Q: The target is an ImmA/IrrE family metallo-endopeptidase from Culicoidibacter larvae: MIEKIYDMVGSYDVCDIANRFGITITEVHPSLLSELGMIIPKLRTVYVREDLSPNLFEYTVAHELGHFFLHGHLVNNELYFSGFKGKLEKEANDFAIALVAKHHSIPEKQVKFYLNDTFPFLKLA

The starting binder is an antibody Fv, numbered sequentially along each chain: VH: QVQLQESGPGLVKPSETLSLTCAVSGHSINRTYYWGWIRQPPGRGLEWIGSIDTNGRSNTNPSLKSRATISVDTSKNQFSLKLNSVTAADTAVYYCARYTFLRNSFDYWGQGTLVTVSS VL: DIQLTQSPSFLSASVGDRVTIICRASQGIKFYLAWYQQKPGKAPKLLIYAGDNLRSGVPSRFSGSGSGTEFTLTISSLQPEDFATYYCQQHRSNPLTFGQGTKVEIK

Folding the sequences together gives this model.
Amino acid sequence: MIEKIYDMVGSYDVCDIANRFGITITEVHPSLLSELGMIIPKLRTVYVREDLSPNLFEYTVAHELGHFFLHGHLVNNELYFSGFKGKLEKEANDFAIALVAKHHSIPEKQVKFYLNDTFPFLKLA
Amino acid sequence: QVQLQESGPGLVKPSETLSLTCAVSGHSINRTYYWGWIRQPPGRGLEWIGSIDTNGRSNTNPSLKSRATISVDTSKNQFSLKLNSVTAADTAVYYCARYTFLRNSFDYWGQGTLVTVSS
Amino acid sequence: DIQLTQSPSFLSASVGDRVTIICRASQGIKFYLAWYQQKPGKAPKLLIYAGDNLRSGVPSRFSGSGSGTEFTLTISSLQPEDFATYYCQQHRSNPLTFGQGTKVEIK
């Protein structure tokens, strides 16, 4: 999946990928969004909190792009019932780690270590 | 290819403000990087001045005691340094550079510009 | 502040020699260390990042190792273009700091 995206975009940069697929990234005040980010596929819009550091912004957008590319064929928010939400979130996390790893030329294990060390609340497995 | 180029006066009088601009080409100043300033006094080592993101959040070296201000202008693809109340100790080669947290390092640097603080 | 101390500060070596430079941190920095090469009148050039990752385009004779408080830059067979000053740099915490440098000169 990620290599297909690179072939179409010429970049692993989340901002380049979003632009190429017509996805708007909109930053919002933390009082308006309890999660770090969310995607609304019908609007082709990723919402992210405006208080994120550059690395957390990158990971958060990469995670929402994971939902767009891997889960975009599914109906909005209906996927968060029971255990399916956990699997879909894991898949989006794995996608985000892999994309960030490619973009920075760093092993996925080091990216995961870095994110868990810097942002312990992410609790990445 | 990412390129960074420093510009500004090479001579600044004591007590005045040192002002430098970094022009970035081959790459947009975007939200996923920090943009930094580093200096090197002649014949000496490297000192981090500070960094800024595109939302205007900056971190500066406490050793500069709030004399340093970093700003960004995304419409011009530029970021800037102002250092107030300079003395001869601020004479150095000033570099701008691109920083990534995941690498914890500066991957692209400008060529550097010497700023001399002298009467 | 995290201090980085390089050993040695100066070394004299011949082409073909194996060169080892040590960077020691005053407290643990995990793998958050980079190595730079700087030639006179030029900007520093990133060689190694995140402890041991070799930057694309850097010759494979350069390698990094270590974690925590002690890190090593190794040049397996010194070439004429490798005579330069080498700096380590940490950003485990602010302020970002550099080692004092190691000057590698021709014997």

Where do they meet?

A: The structures and outcomes here are all predictions, with no measured affinities behind them. The first two VH loops meet acidic target residues, including Asp13, Glu27 and Glu58, around nonpolar Pro54 and Phe57. CDR-H3 reaches a largely hydrophobic patch at target Val100, His104 and Tyr114, while VL covers the stretch from target Ser105 to Asp117. This design is the baseline until a variant outranks it.

Q: What does the framework mutation VL Y49W do?

A: Predicted affinity falls sharply. The tyrosine lies against target Ile106 and hydrogen-bonds to the Ser105 backbone. Tryptophan touches target Ile106 and Gln110 but loses that bond, suggesting that a larger ring cannot replace a well-placed hydroxyl.

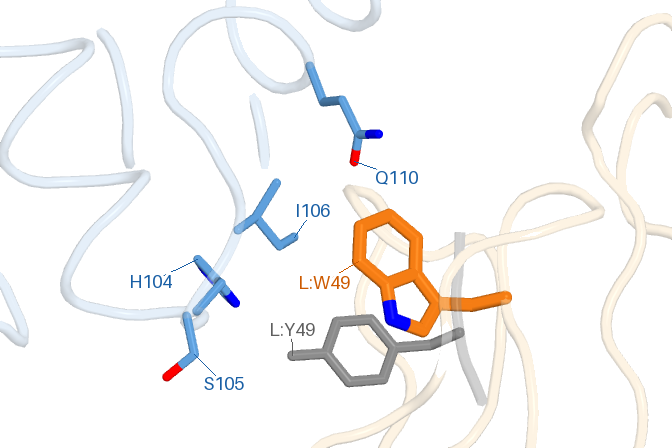
VL Y49W is shown near target Ser105, Ile106 and Gln110, with the old side chain gray, the new one orange and target residues blue. Dashes in these pictures mark polar contacts in a single prediction; some don't hold up in repeat predictions, and the text doesn't count them.

Q: And VH L102I with VL Y49R?

A: The variant ranks lower. In CDR-H3, VH Leu102 nestles among target Val100, His104, Val111 and Tyr114, whereas isoleucine reaches only His104 and Ile106. VL Arg49 keeps the tyrosine's contacts, but VL Asn53 loses its hydrogen bond to target Gln110. Poorer hydrophobic fit is plausible, though either mutation could be responsible.

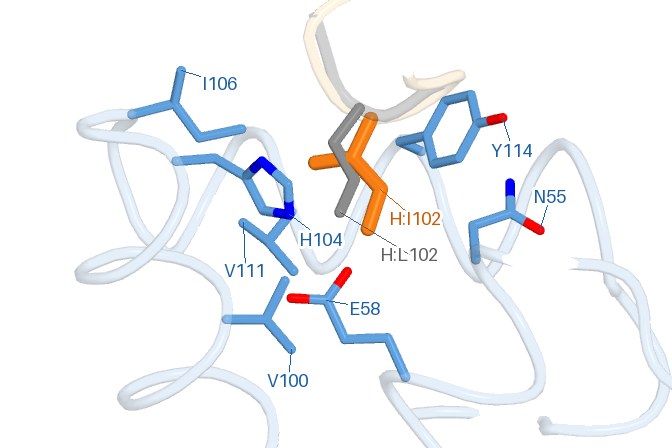
VH L102I is shown among target Val100, His104, Ile106, Val111 and Tyr114.

Q: What about VH R31V in CDR-H1?

A: Computed binding goes down steeply. The arginine forms a salt bridge with target Glu27, hydrogen-bonds to the Leu52 backbone and rests against Phe57. With valine, the Fv cannot be placed reliably, probably because this short, neutral side chain lacks both the reach and the charge.

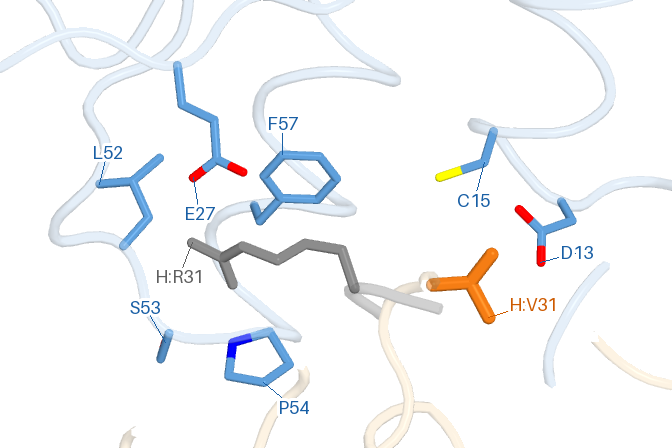
VH R31V is laid onto the baseline's pose beside target Glu27, Leu52 and Phe57.

Q: How do VH R57I and VL Y32F fare together?

A: They come out far behind in the prediction. In CDR-H2, VH Arg57 bonds to the backbone of target Glu50 and Leu52 and touches Asp51, while isoleucine finds no lasting contact. In CDR-L1, phenylalanine keeps the tyrosine's contact with target Tyr114 and adds Phe113, but lacks the hydroxyl that bonds to Asp117. Both mutations remove hydrogen bonds, so both may contribute.

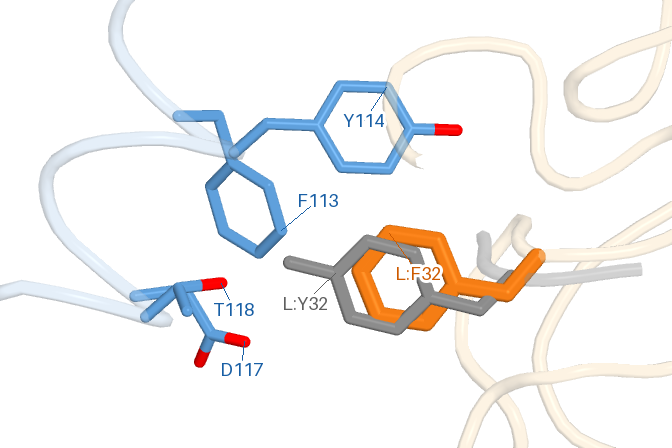
VL Y32F appears beside target Phe113, Tyr114 and Asp117.

Q: What happens with VH N55D and VH L102E?

A: The pair is computed to be strongly unfavorable. In the baseline, VH Asn55 in CDR-H2 hydrogen-bonds to target Glu27, and VH Leu102 occupies the hydrophobic patch. The variant has no dependable docked arrangement. Putting one negative charge beside a glutamate and another among nonpolar side chains could explain that.

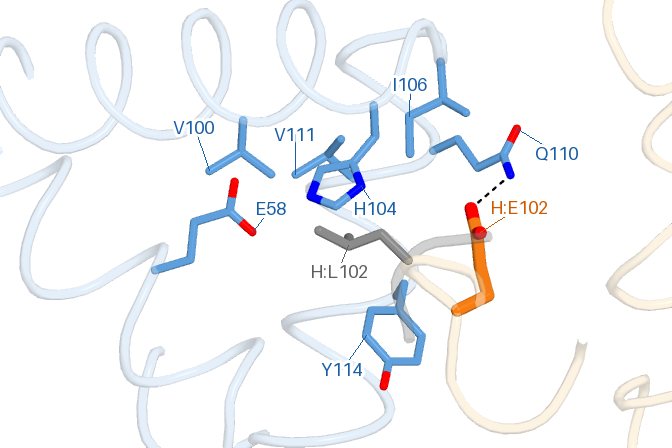
VH L102E is drawn with target Val100, His104, Val111 and Tyr114.

Q: And VH T32E with VL R92K?

A: Predicted affinity falls a long way. VH Thr32 in CDR-H1 sits against target Phe57 and Glu58, and VL Arg92 in CDR-L3 forms a salt bridge with target Asp117. The variant's placement is too uncertain to read new contacts. Lysine preserves the charge while glutamate might repel target Glu58, but their effects are not separated.

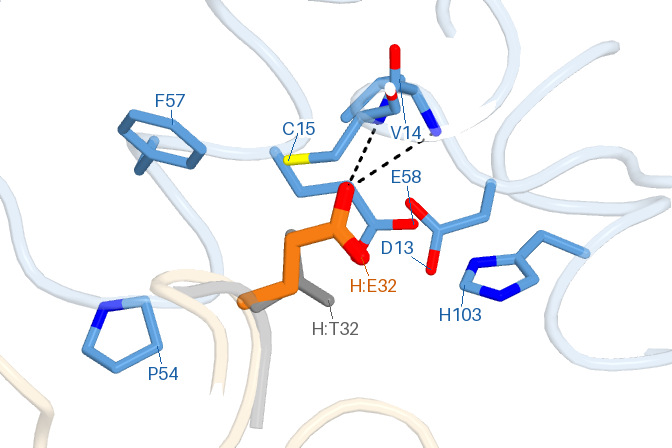
VH T32E is shown near target Asp13, Phe57 and Glu58.

Q: What of VH R31Y plus VH R57H?

A: This variant ranks much lower. It replaces the arginines that engage target Glu27 and the backbone around Leu52, and no trustworthy pose emerges. Aromatic rings probably substitute poorly for flexible, positively charged hydrogen-bond donors on this acidic surface.

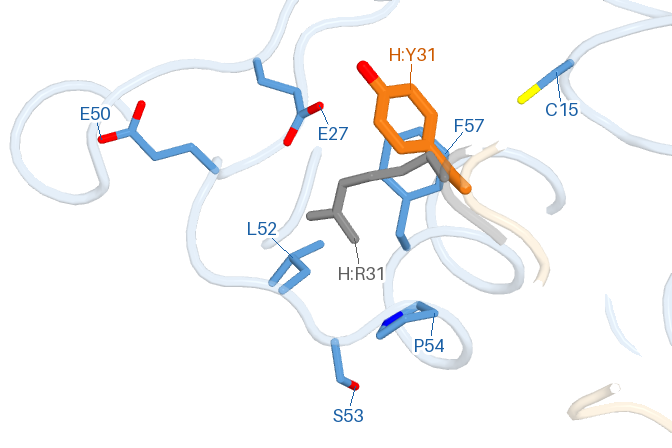
VH R31Y is overlaid on the baseline's pose near target Glu27, Leu52 and Phe57.

Q: What does VH N55G do alone?

A: Computed binding goes down. Glycine has no side chain to maintain the hydrogen bond to target Glu27, and VH Leu102 also loses touch with target Val111. The asparagine's amide appears useful, although added loop flexibility could matter too.

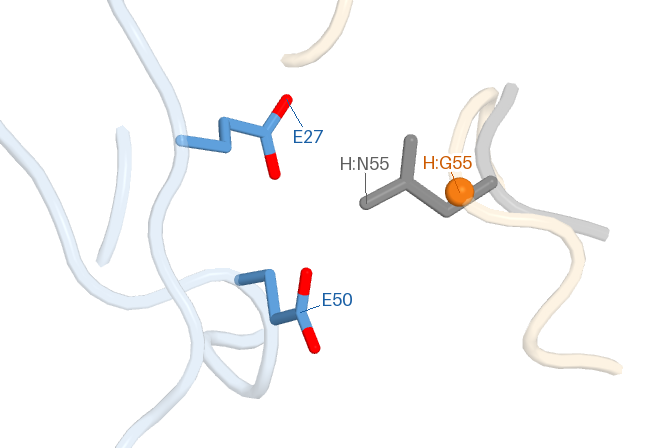
VH N55G is shown with target Glu27 and Glu50.

Q: How about VH L102V with VL F31P?

A: The combination is computed to be very unfavorable. Valine keeps target His104 and Tyr114 and gains Ile106, but misses Val100 and Val111. In CDR-L1, proline touches target Phe113 as the phenylalanine does, yet VL Lys30 loses that same partner and VL Asn53 loses its bond to target Gln110. Shorter reach, an altered loop or both may be at work.

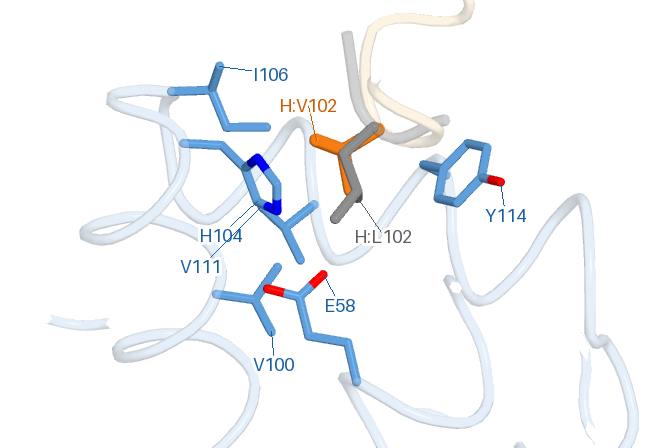
VH L102V appears among target Val100, His104, Ile106, Val111 and Tyr114.

Q: And VH T100D with VH L102I?

A: It comes out well behind in the prediction. Aspartate adds a hydrogen bond to target His104, which threonine only touches, and isoleucine trades target Val111 for Ile106. Contacts elsewhere are both gained and lost, so they do not readily explain so large a drop.

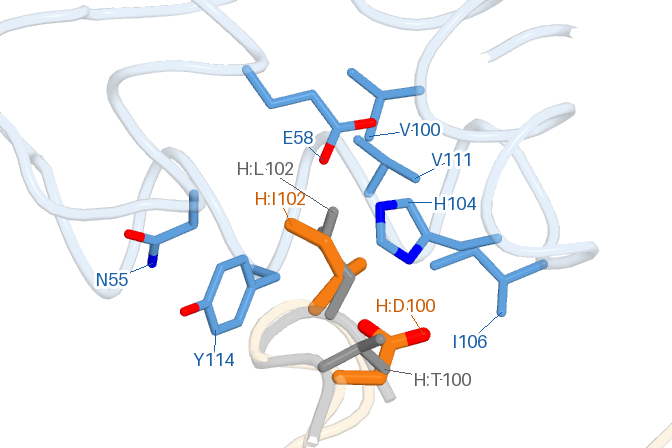
VH T100D and VH L102I are drawn near target Glu58, Val100, His104 and Tyr114.

Q: What does VH F101S do in CDR-H3?

A: Predicted affinity rises, and this variant becomes the baseline. Phenylalanine lies against target Asn55 and Tyr114. Serine gives up the tyrosine contact but hydrogen-bonds to target Asn55, suggesting that a small polar group suits this spot better than a bulky ring.

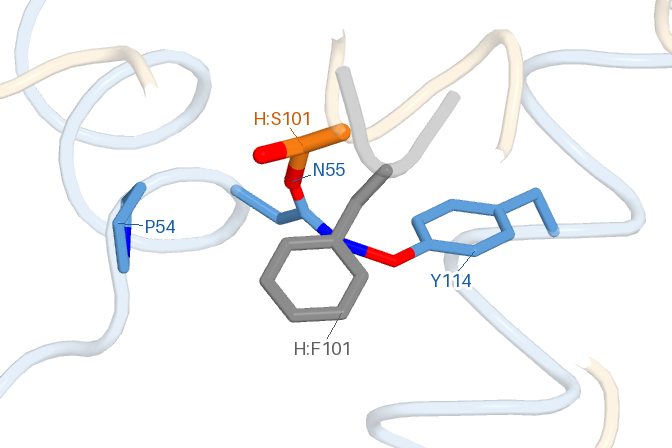
VH F101S is shown beside target Pro54, Asn55 and Tyr114.

Q: What about adding VH N30R and VH R103F?

A: The variant ranks higher, so both join the baseline. VH Asn30 only grazes target Asp13 and Cys15, whereas arginine forms salt bridges with Asp13 and Asp16 and rests against Cys15. At VH position 103, phenylalanine exchanges arginine's bond to the target His104 backbone for nonpolar contact with Ile106 and Tyr114. VH Ser101 also gains a hydrogen bond to target Glu58. Each mutation looks chemically suitable, but neither can be credited alone.

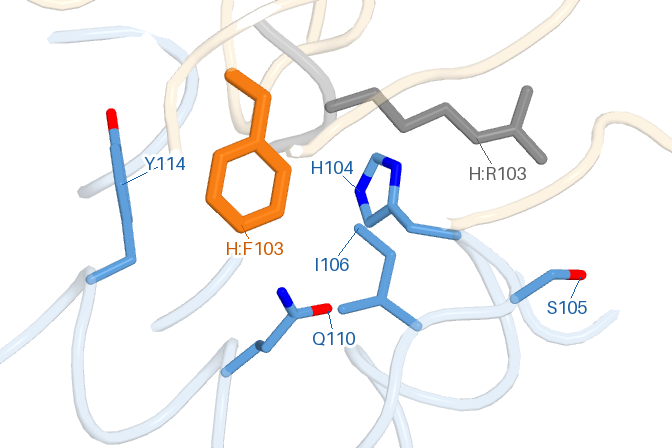
VH R103F appears with target His104, Ile106 and Tyr114.

Q: And VH S28P with VL L96F?

A: Computed binding is about the same, and the baseline stays. These positions, in CDR-H1 and CDR-L3 respectively, make no persistent target contact before or after mutation.

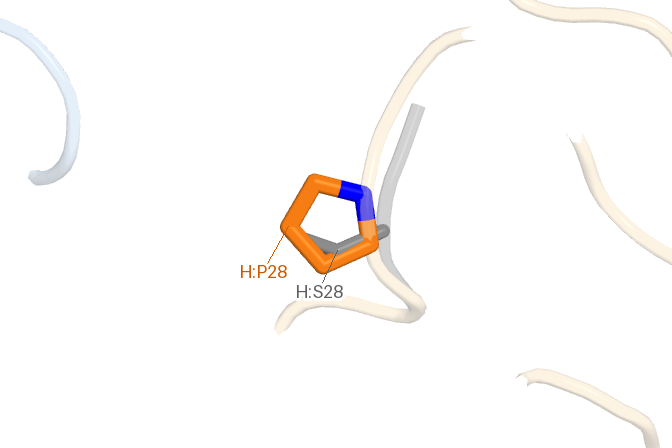
VH S28P is shown with no target residue close enough to draw.

Q: What does VH T54A do?

A: It ranks about level and is not kept. Neither threonine nor alanine at this CDR-H2 position engages the target steadily.

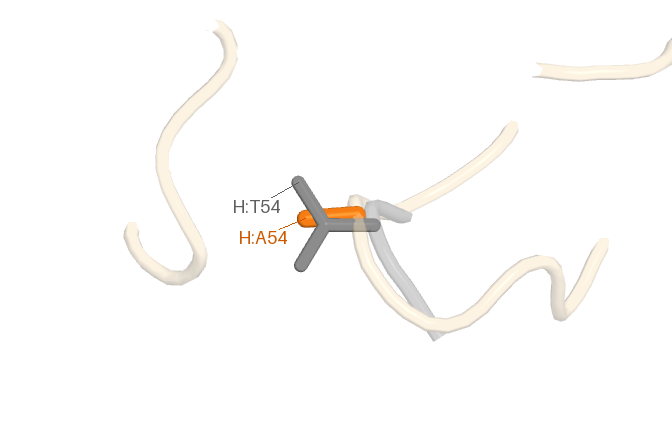
VH T54A is shown with no target residue within drawing range.

Q: How about VH S28P with VL F31L?

A: Predicted affinity hardly moves, leaving the baseline in place. VH position 28 still has no stable partner. Leucine loses the phenylalanine's contacts with target Gln110 and Phe113, and the VL Ala50 backbone loses its bond to target Gln110, so these interactions seem dispensable here.

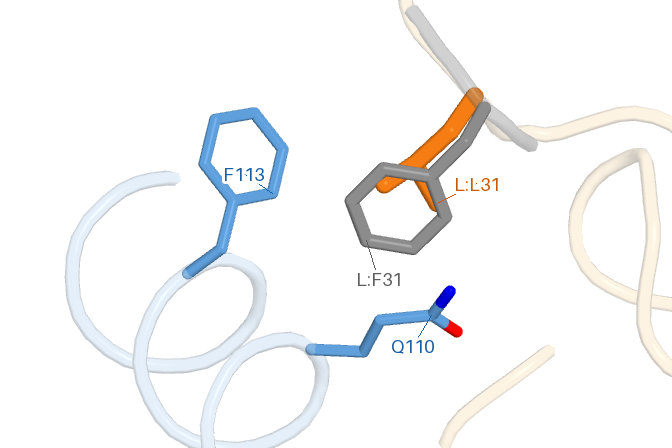
VL F31L is drawn beside target Gln110 and Phe113.

Q: What happens with VH R31V and VL Y32W?

A: Computed binding goes down heavily. The variant removes the arginine that pairs with target Glu27 and the tyrosine that bonds to target Asp117, and its pose is unresolved. Since VH R31V alone is strongly unfavorable in the starting design, it may suffice here, leaving the tryptophan's effect unknown.

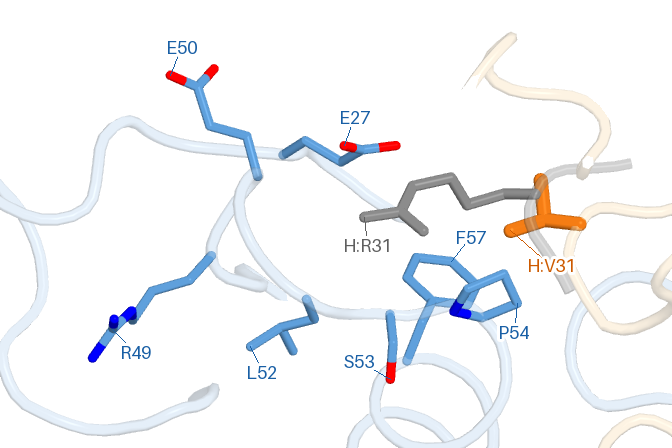
VH R31V is superimposed on the baseline's pose near target Glu27, Glu50, Leu52 and Phe57.

Q: And VH T54A with VH Y99A?

A: This pair comes out ahead in the prediction, and both are kept. Neither position has steady target contact before or after. Elsewhere, VH Thr32 gains a hydrogen bond to target Asp13, VH Leu102 reaches target Asn55 and VL Tyr49 meets target His104, while VH Arg31 and VH Arg57 lose bonds to the target Glu50 backbone. Because VH T54A alone is neutral, removing the CDR-H3 tyrosine may let the loops settle differently, either by itself or together with VH Ala54.

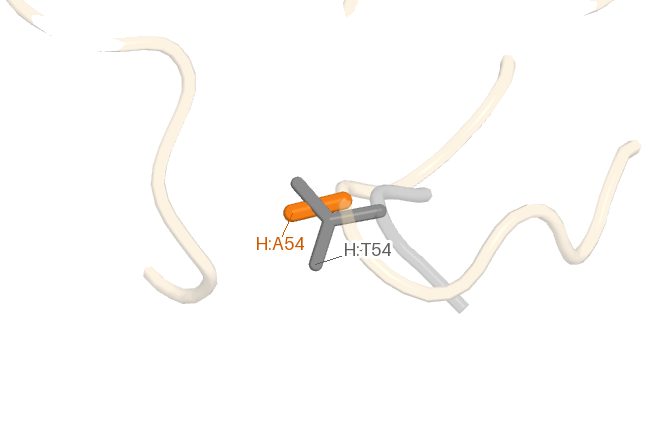
VH T54A is pictured with no target residue near enough to include.

Q: Which design is best overall?

A: The one carrying VH N30R, T54A, Y99A, F101S and R103F, with VL unchanged. It ranks far higher than the start and has a confidently predicted interface. Its sequence is: VH: QVQLQESGPGLVKPSETLSLTCAVSGHSIRRTYYWGWIRQPPGRGLEWIGSIDANGRSNTNPSLKSRATISVDTSKNQFSLKLNSVTAADTAVYYCARATSLFNSFDYWGQGTLVTVSS VL: DIQLTQSPSFLSASVGDRVTIICRASQGIKFYLAWYQQKPGKAPKLLIYAGDNLRSGVPSRFSGSGSGTEFTLTISSLQPEDFATYYCQQHRSNPLTFGQGTKVEIK

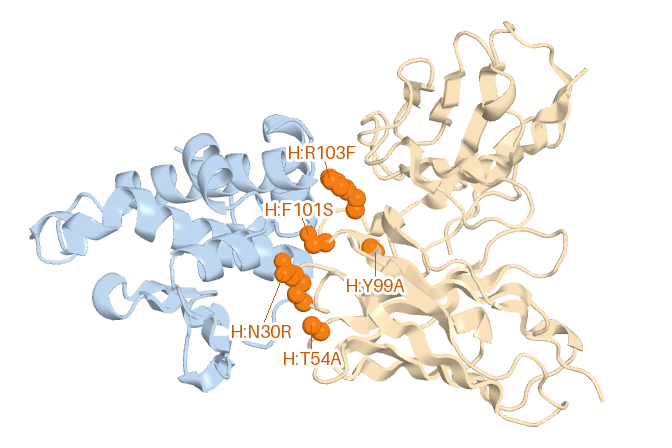
The whole final complex is shown with the target pale blue, the binder pale orange and side chains that differ from the start as orange spheres.

Q: What does this target want from a binder?

A: The predictions favor positive charge and hydrogen-bond donors facing the acidic surface: VH Arg31 and VH Asn55 at target Glu27, VH Arg30 at target Asp13 and Asp16, and VH Arg57 along the backbone near target Asp51. In CDR-H3 they favor small, polar VH Ser101, followed by hydrophobic VH Leu102 and VH Phe103 against the patch around target Tyr114. VL Tyr49 and VL Tyr32 combine ring contact with hydrogen bonds, to the target Ser105 backbone and target Asp117 respectively. Support for VH positions 30, 57, 102 and 103 and VL position 32 comes only from paired mutations.

The predictions argue against replacing VH Arg31 with valine, VH Asn55 with glycine or VL Tyr49 with tryptophan. More tentatively, they disfavor new acidic side chains at the VH interface and beta-branched substitutes for VH Leu102.